# A nanobody against a bacterial thioesterase domain

The target, a bacterial thioesterase domain-containing protein: MTTEPVALTVDTINAVVQSSFPGSSHICHEIGDNYAVTRLEVDDAHIRPGGYVSGPTQFGAADAALWYACFAALGRIEQMALTSELSIRFLRPAIGKVVWARADVDIMTRRSIVGTVQVWMDDDLDRITATAQGTYAIPLAK

The starting binder, a nanobody of 113 residues: DVQLQASGGGSVQAGGSLRLSCVASQNNISKLRMGWYRQVPGSQRERVALIFTGLTTYAGSVEGRFTISRDNAKNSIYLQMNNLKPEDSAVYYCRAFRGKEYWGQGTQVTVSS

A model of the two together, with the target as the first chain:
């Protein structure tokens, strides 16, 4: 067994995610002090009738962003950090080529991480299309 | 509440440069959507440049000439304005947003031909 820790970077997160969840489209774009940013290029599978990015797509962006923010807060990749609760509010139609989400960790306890997420489209940095709040359960040490 | 203090305005000739600064009263400005707006008397404020996370966007009229940046350690954003034109003359305002918007007092930029 290897004894070397995996460095926590955008690249190592994306490599683990692609290995463990082939087909995941939500790329970890950035991590920082208790936050993470995801990026998703929109294709036909993400679009609902009318040309809007679907609610489930935005929910997936928020969920992925919060998951990656857990890694940032823990200082390590923890694949067994699992969603306990995630609530999303859609504020305006999502139209564009790229879905962004930023999750910030608000509280970390021994067993859970609570955070908030903002979702926006493209370079529209002045407003969001959705906001979310959620809790991730952190596994206890084995 | 966030308080914003903008500075760096002044008068320059066309083709000149200015650097605007905006200091926020709170730490951890990386959580804020921040930017620069400008206003000519009798008109609405117009967006000039925005920054959030590692992402930036610019109004078409200033793209390639203006650069927005953020220094988290100094709780500040900047606007480097190069190749200034008379059309850039305006009061420039710093803005931050996190659920509620916050505005700095303006700083005048005047570009003479």
């Amino acid at each position: 067994m290897t004894t070397e820790p995996v460095a926590l970077t955008v690249d190592t997160i994306n490599a683990v995610v692609q290995s463990s969840f082939p087909g995941s489209s939500h790329i970890c774009h950035e991590i920082g002090d208790n936050y993470a940013v995801t990026r998703l290029e929109v294709d036909d599978a993400h679009i609902r009738p009318g040309g809007y990015v679907s609610g489930p797509t935005q929910f997936g962006a928020a969920d992925a962003a919060l998951w990656y923010a857990c890694f940032a807060a823990l200082g390590r990749i923890e694949q067994m950090a699992l969603t306990s609760e995630l609530s999303i509010r859609f504020l305006r139609p999502a139209i564009g080529k790229v879905v962004w989400a930023r999750a910030d960790v608000d509280i970390m306890t021994r067993r859970s991480i609570v955070g908030t997420v903002q979702v926006w489209m493209d370079d529209d940095l002045d407003r969001i299309t959705a906001t979310a709040q959620g809790t991730y359960a952190i596994p206890l040490a084995k | 509440d966030v308080q914003l203090q903008a500075s760096g305005g002044g008068s320059v000739q066309a083709g000149g440069s200015l650097r605007l600064s905006c200091v926020a009263s709170q730490n951890n400005i990386s959580k804020l959507r921040m930017g620069w707006y400008r206003q000519v008397p009798g008109s609405q404020r117009e967006r000039v440049a925005l920054i959030f996370t590692g992402l930036t966007t610019y109004a078409g009229s200033v793209e390639g000439r203006f650069t927005i940046s953020r220094d988290n350690a100094k709780n500040s954003i900047y606007l480097q304005m190069n190749n200034l034109k008379p059309e850039d003359s305006a009061v420039y305002y710093c803005r931050a947003f996190r659920g509620k918007e916050y505005w700095g007092q303006g700083t005048q930029v005047t570009v003479s031909s």

The site has two parts. The target's strands present H29, E30, V37, W100, R102, D104, D106, T116, Q118 and W120, while its loop residues D123, D124, L125, D126 and I128 lie alongside. The nanobody meets them mainly with CDR2, helped by CDR1, CDR3 and the framework. Numbering is sequential along each chain and follows no antibody scheme.

All structures and effects on binding here come from computer prediction, and none is measured. Each candidate is made from, and compared with, the best design so far, called the parent.

## CDR2 and the face it covers

The first candidate carries T57→Y, and its predicted hold on the target is stronger. The binder's threonine hydrogen-bonds to target D123 and touches both D123 and L125, whereas tyrosine only rests against D123. Meanwhile, the salt bridge to target D126 passes from binder R95 to binder R47. These contacts do not clearly explain the gain. The candidate becomes the parent.

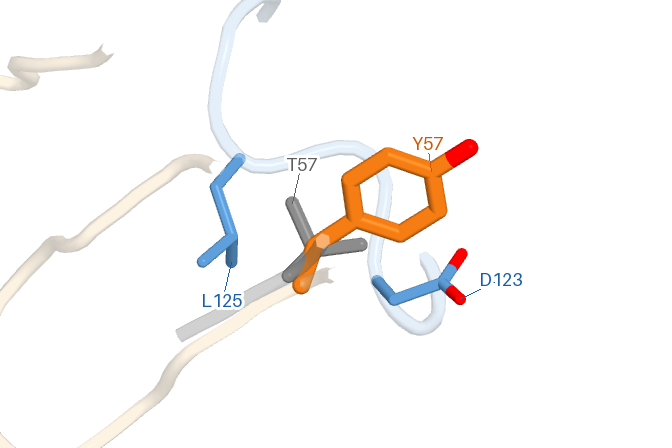
T57→Y beside target D123 and L125, with the old side chain in gray, the new one in orange and target residues in blue. In every panel, a dashed line is a polar contact in that particular model; the description keeps to bonds found in a majority of the models.

The mutation F52→A makes the binder far inferior to the parent in predicted binding. The binder's F52 lies against target R102, W120 and L125, and with alanine there is no reliable model of the complex. A methyl group probably leaves empty much of the space that the ring fills.

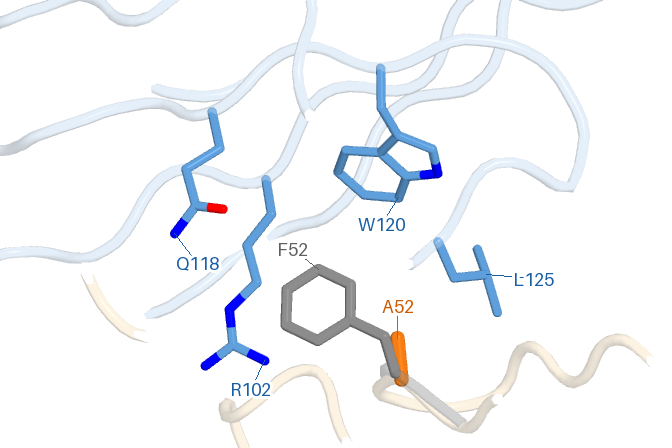
F52→A laid onto the parent's pose, with target R102, Q118, W120 and L125.

F52→D is a large loss for predicted binding. Aspartate might in principle pair with target R102, but no convincing pose emerges. A short, charged side chain is presumably a poor partner for the nonpolar surfaces of W120 and L125.

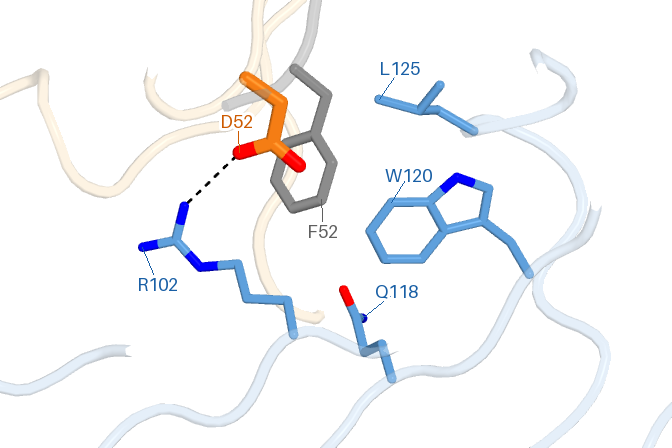
F52→D near target R102, Q118, W120 and L125.

In the F52→I variant, the modelled hold is much weaker, and the binder's placement is again uncertain. Isoleucine is hydrophobic, so that property alone seems insufficient. Its branched shape cannot offer the flat face that a ring presents to arginine and tryptophan.

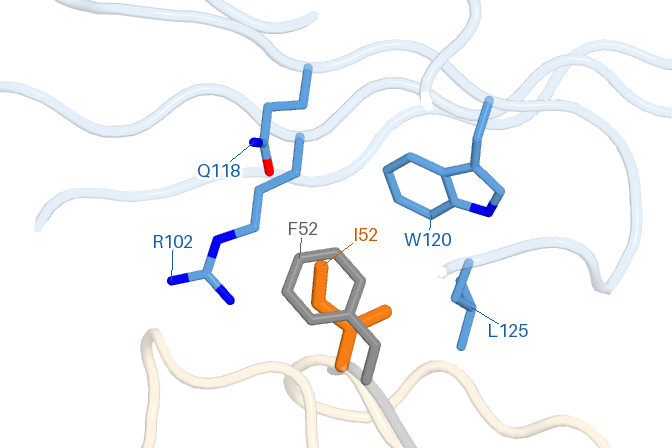
F52→I near target R102, Q118, W120 and L125.

With G54→S, the binder is predicted to be superior to the parent. Glycine hydrogen-bonds to target E30 through the backbone alone. Serine keeps that bond and adds one from its side chain. A small hydroxyl donor suits a carboxylate, which likely explains the gain. This candidate is the new parent and carries both Y57 and S54.

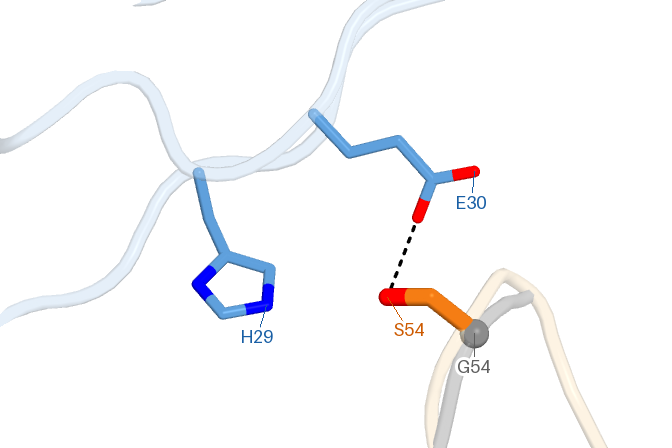
G54→S beside target H29 and E30.

F52→L counts as a large loss in computed binding. Leucine still reaches target W120 but gives up R102 and L125. New contacts from binder K31 to target D104 and from binder R33 to target I128 do not compensate. Taken together, the replacements suggest that position 52 needs the breadth of an aromatic ring.

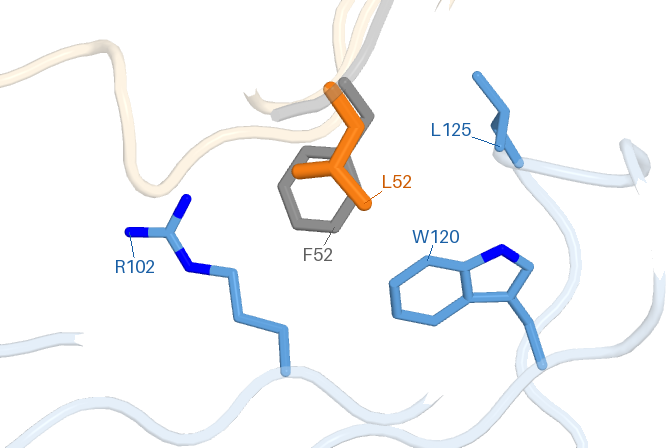
F52→L with target R102, W120 and L125.

## CDR1 and the margins of CDR2

In the S30→G variant, the predicted hold is about the same. Both residues hydrogen-bond to target R102 through the binder's backbone, so the serine side chain appears dispensable. The parent is retained.

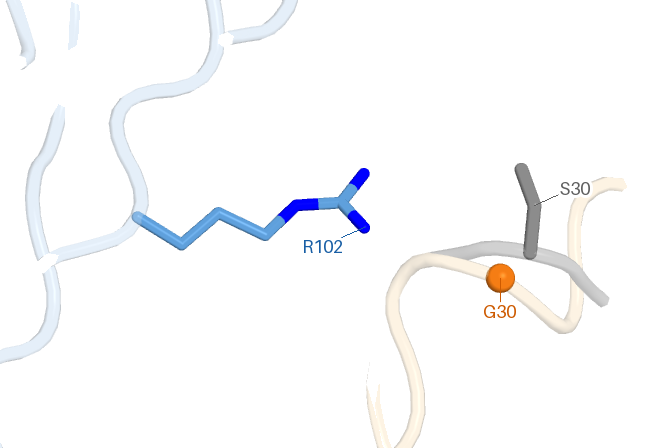
S30→G beside target R102.

T56→I leaves the binder on par with the parent in expected binding. Threonine and isoleucine alike only graze target L125. Extra hydrophobicity probably earns little so far out on the rim, and the mutation is not carried forward.

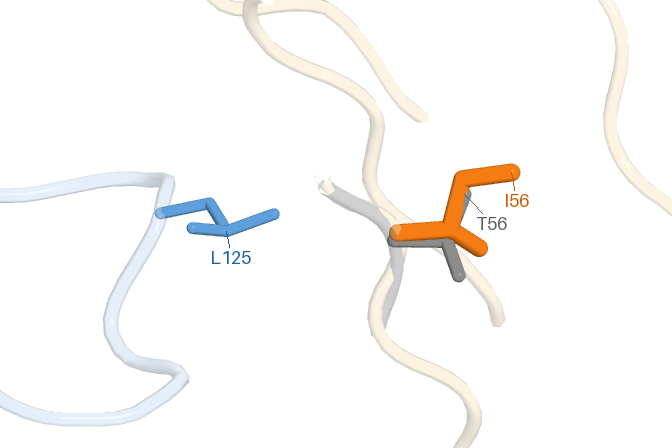
T56→I beside target L125.

R33→D is a severe loss for predicted binding. In the parent, binder R33 hydrogen-bonds to target Q118 and to the backbone of L125, and it leans on W120. With aspartate, no dependable pose is found. The shorter side chain lacks arginine's reach and hydrogen-bond donors, and its negative charge may be repelled by target D126.

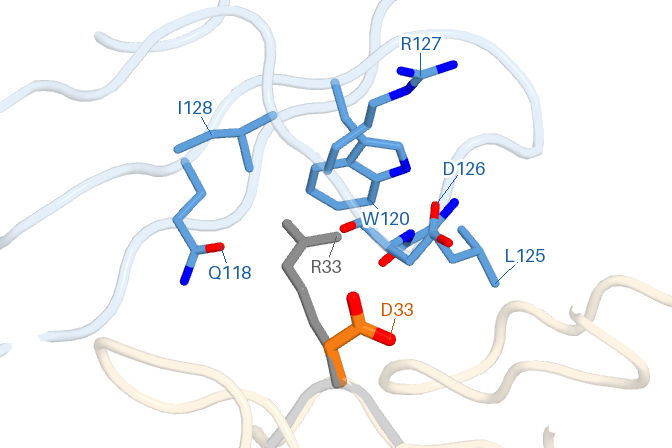
R33→D laid onto the parent's pose, with target Q118, W120, L125, D126, R127 and I128.

## CDR2 and its neighbours

The next candidate combines L50→I, L55→Y and R95→Y, and its computed hold is much weaker. Binder I50 keeps leucine's contacts with target L125 and D126. Y55 retains W100, W120 and L125, extends to V37 and H29, and hydrogen-bonds to H29 and E30. Y95 lies against target D126 and bonds to its backbone, where arginine only brushes that residue.

Binder R33 and Y57 also gain contact with target L125, but binder T53 loses V37 and S54 loses its backbone bond to E30. The bulkier Y55 may displace the tip of CDR2, although no single mutation can be blamed. A richer set of contacts need not mean a better fit.

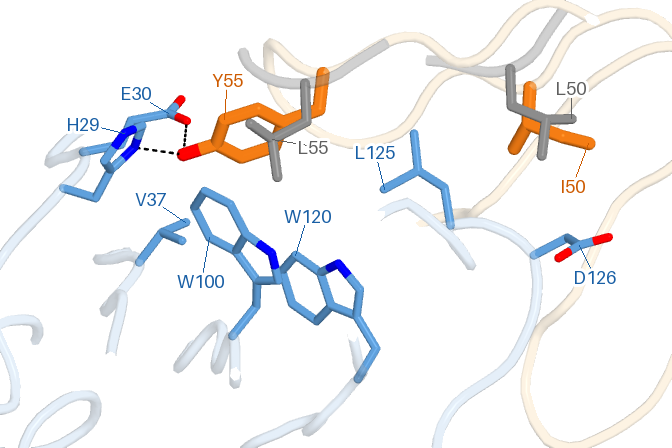
L55→Y and L50→I with target H29, E30, V37, W100, W120, L125 and D126.

T53→H makes the binder far inferior to the parent in modelled binding. Threonine hydrogen-bonds to target E30 while fitting against V37 and R102, and histidine yields no credible pose. The imidazole ring is probably too large for a space that suits a compact side chain with both a hydroxyl and a methyl group.

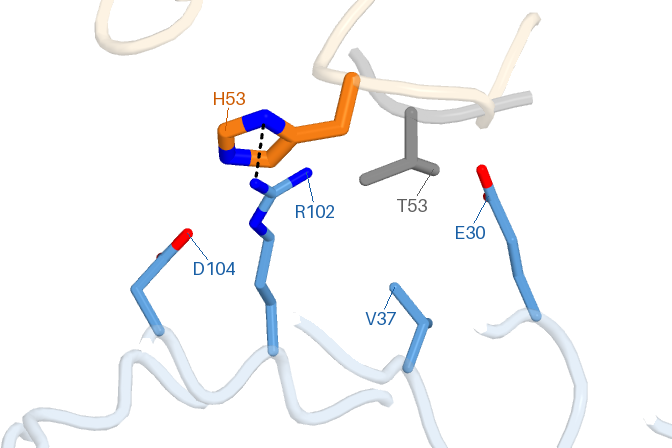
T53→H near target E30, V37, R102 and D104.

Together, F52→L, S54→F and R95→K are a large loss for predicted binding. The candidate has no reliable pose. It removes the ring that meets target R102, W120 and L125, along with the hydroxyl that bonds to E30. Since F52→L is very damaging alone, it could account for the result, and the effect of lysine at the marginal contact with target D126 remains unknown.

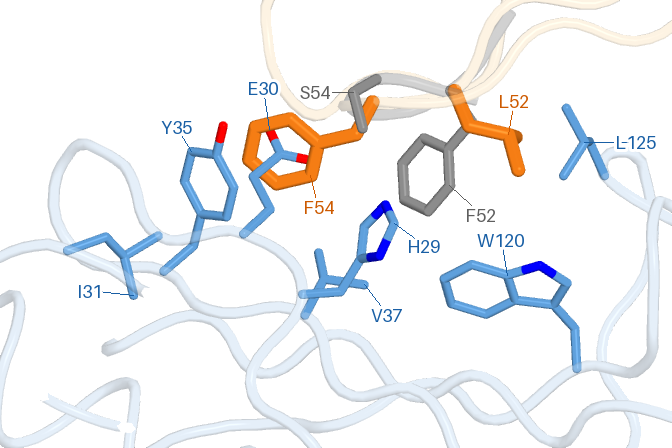
F52→L and S54→F laid onto the parent's pose, with target H29, E30, I31, Y35, V37, W120 and L125.

In the S54→Y variant, the expected hold is weaker. Tyrosine touches target E30 but makes neither the backbone nor the side-chain hydrogen bond of serine. Its hydroxyl presumably sits too far from the binder's backbone to do the same job.

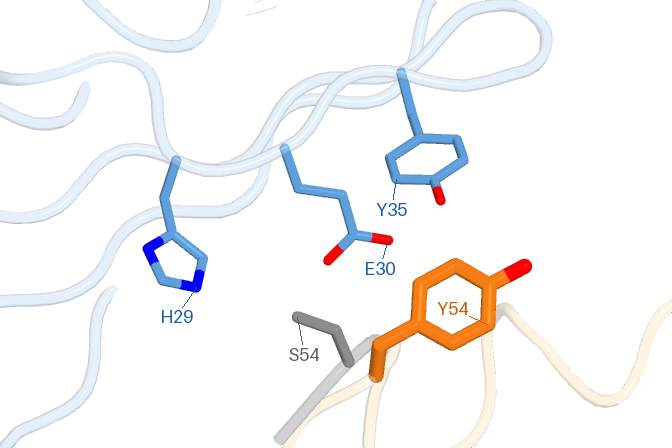
S54→Y with target H29, E30 and Y35.

With L50→I, F52→I and L55→R, the binder falls far below the parent in predicted binding. Its position on the target cannot be modelled with confidence. All three original side chains touch target L125, and L55 also meets W100 and W120, so arginine brings a charge to a largely nonpolar patch. However, F52→I alone causes a similar loss, which leaves the other mutations unjudged.

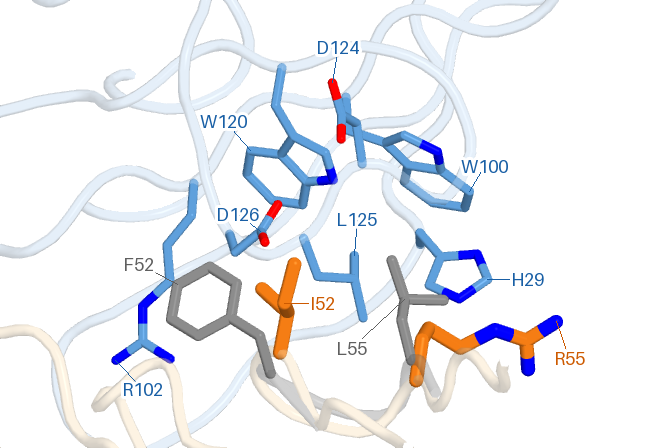
L55→R and F52→I laid onto the parent's pose, with target H29, W100, R102, W120, D124, L125 and D126.

## Across the three CDRs

The combination of S30→G, Y57→T and F97→A is a gain for predicted binding. Binder G30 keeps the backbone bond to target R102. The restored T57 regains its hydrogen bond to D123 and its contact with L125. A97 just reaches target Q118, whereas F97 has no consistent partner.

Elsewhere, binder K31 now touches target D104 and forms a backbone hydrogen bond to Q118. Binder R33 trades W120 for I128, and binder R47 loses a salt bridge to D124. Because S30→G is neutral alone and Y57→T reverses an earlier gain, it is tempting to credit F97→A. No candidate isolates that mutation, however, so the gain belongs to the set. This becomes the parent, with S54 retained.

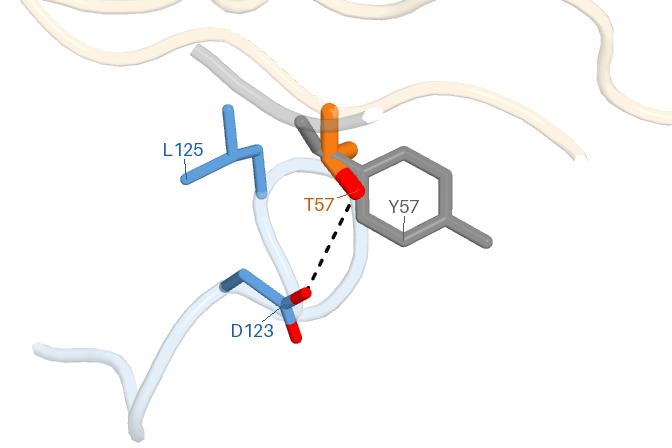
Y57→T beside target D123 and L125.

In the S54→F variant, the computed hold is weaker. Phenylalanine lies against target H29 and W100 and gives up the hydrogen bonds to E30. Its binder neighbours also lose ground: T53 parts from R102, L55 from W100, and T57 no longer bonds to D123. As with tyrosine, a ring here seems to cost more in polar contacts than it returns in packing.

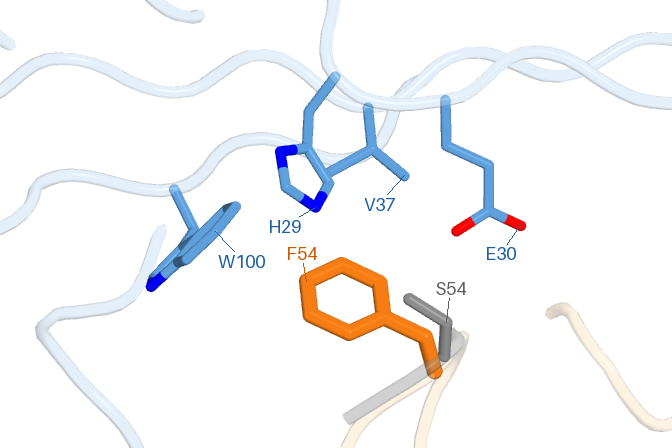
S54→F with target H29, E30, V37 and W100.

Combining S54→G, A97→F and K100→E leaves the binder far inferior to the parent in predicted binding. G54 has no lasting contact with the target, so the bonds to E30 disappear. F97 rests on target D126 in place of alanine's light touch on Q118, and binder F52 loses Q118 as well. Binder position 100 makes no regular contact as either lysine or glutamate. Losing serine plausibly contributes, given the earlier result at position 54, but the three effects cannot be separated.

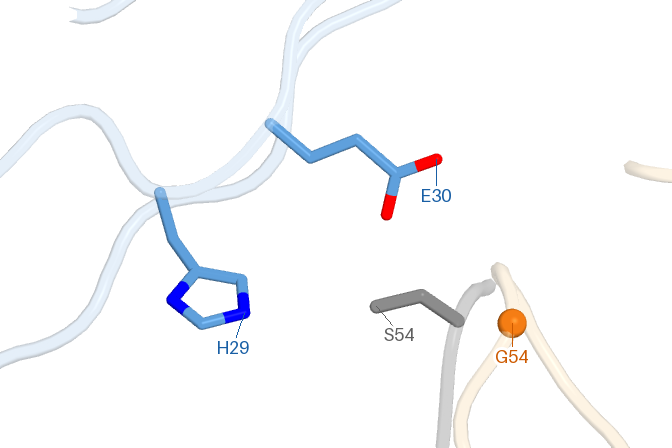
S54→G beside target H29 and E30.

## The resulting complex

The best design overall is the candidate that introduces S30→G, Y57→T and F97→A: DVQLQASGGGSVQAGGSLRLSCVASQNNIGKLRMGWYRQVPGSQRERVALIFTSLTTYAGSVEGRFTISRDNAKNSIYLQMNNLKPEDSAVYYCRAARGKEYWGQGTQVTVSS

It differs from the start by S30→G, G54→S and F97→A, since position 57 has returned to threonine. Its predicted binding is far better than that of the starting nanobody, and its interface is modelled with confidence.

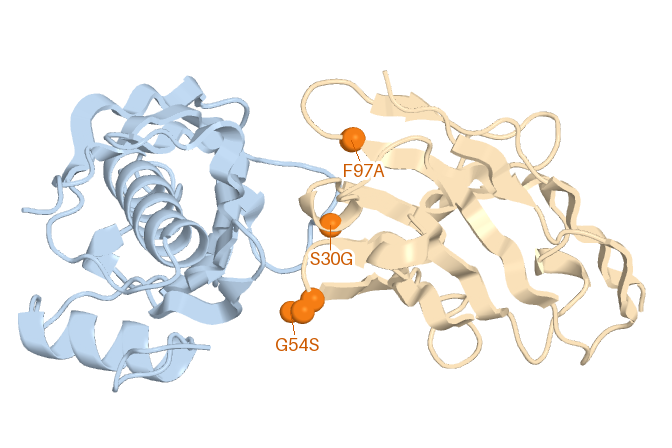
The whole final complex, with the target in pale blue, the binder in pale orange and the side chains that differ from the start as orange spheres.

## What this target wants from a binder

The predictions favor an aromatic centre, with binder F52 against target R102, Q118, W120 and L125. Binder L50 and L55 extend this nonpolar cover, although neither is tested alone. At the tip of CDR2, they favor small hydroxyl-bearing residues: T53 beside target V37 and R102, and S54 bonded to E30.

They also favor the long, positive binder R33, which reaches target Q118. In the final model, the target's other acidic residues find polar partners too: D126 pairs with binder Y37 and R47, D123 with T57, and D106 with R98. Binder positions 30 and 56 tolerate the changes tried, and the preference at 57 may depend on its surroundings. A97 belongs to the best combination, though its own contribution is unproven.

By these predictions, the changes to avoid are a small, aliphatic or acidic residue at binder position 52, an acid at 33, and bulky rings at 53 or 54.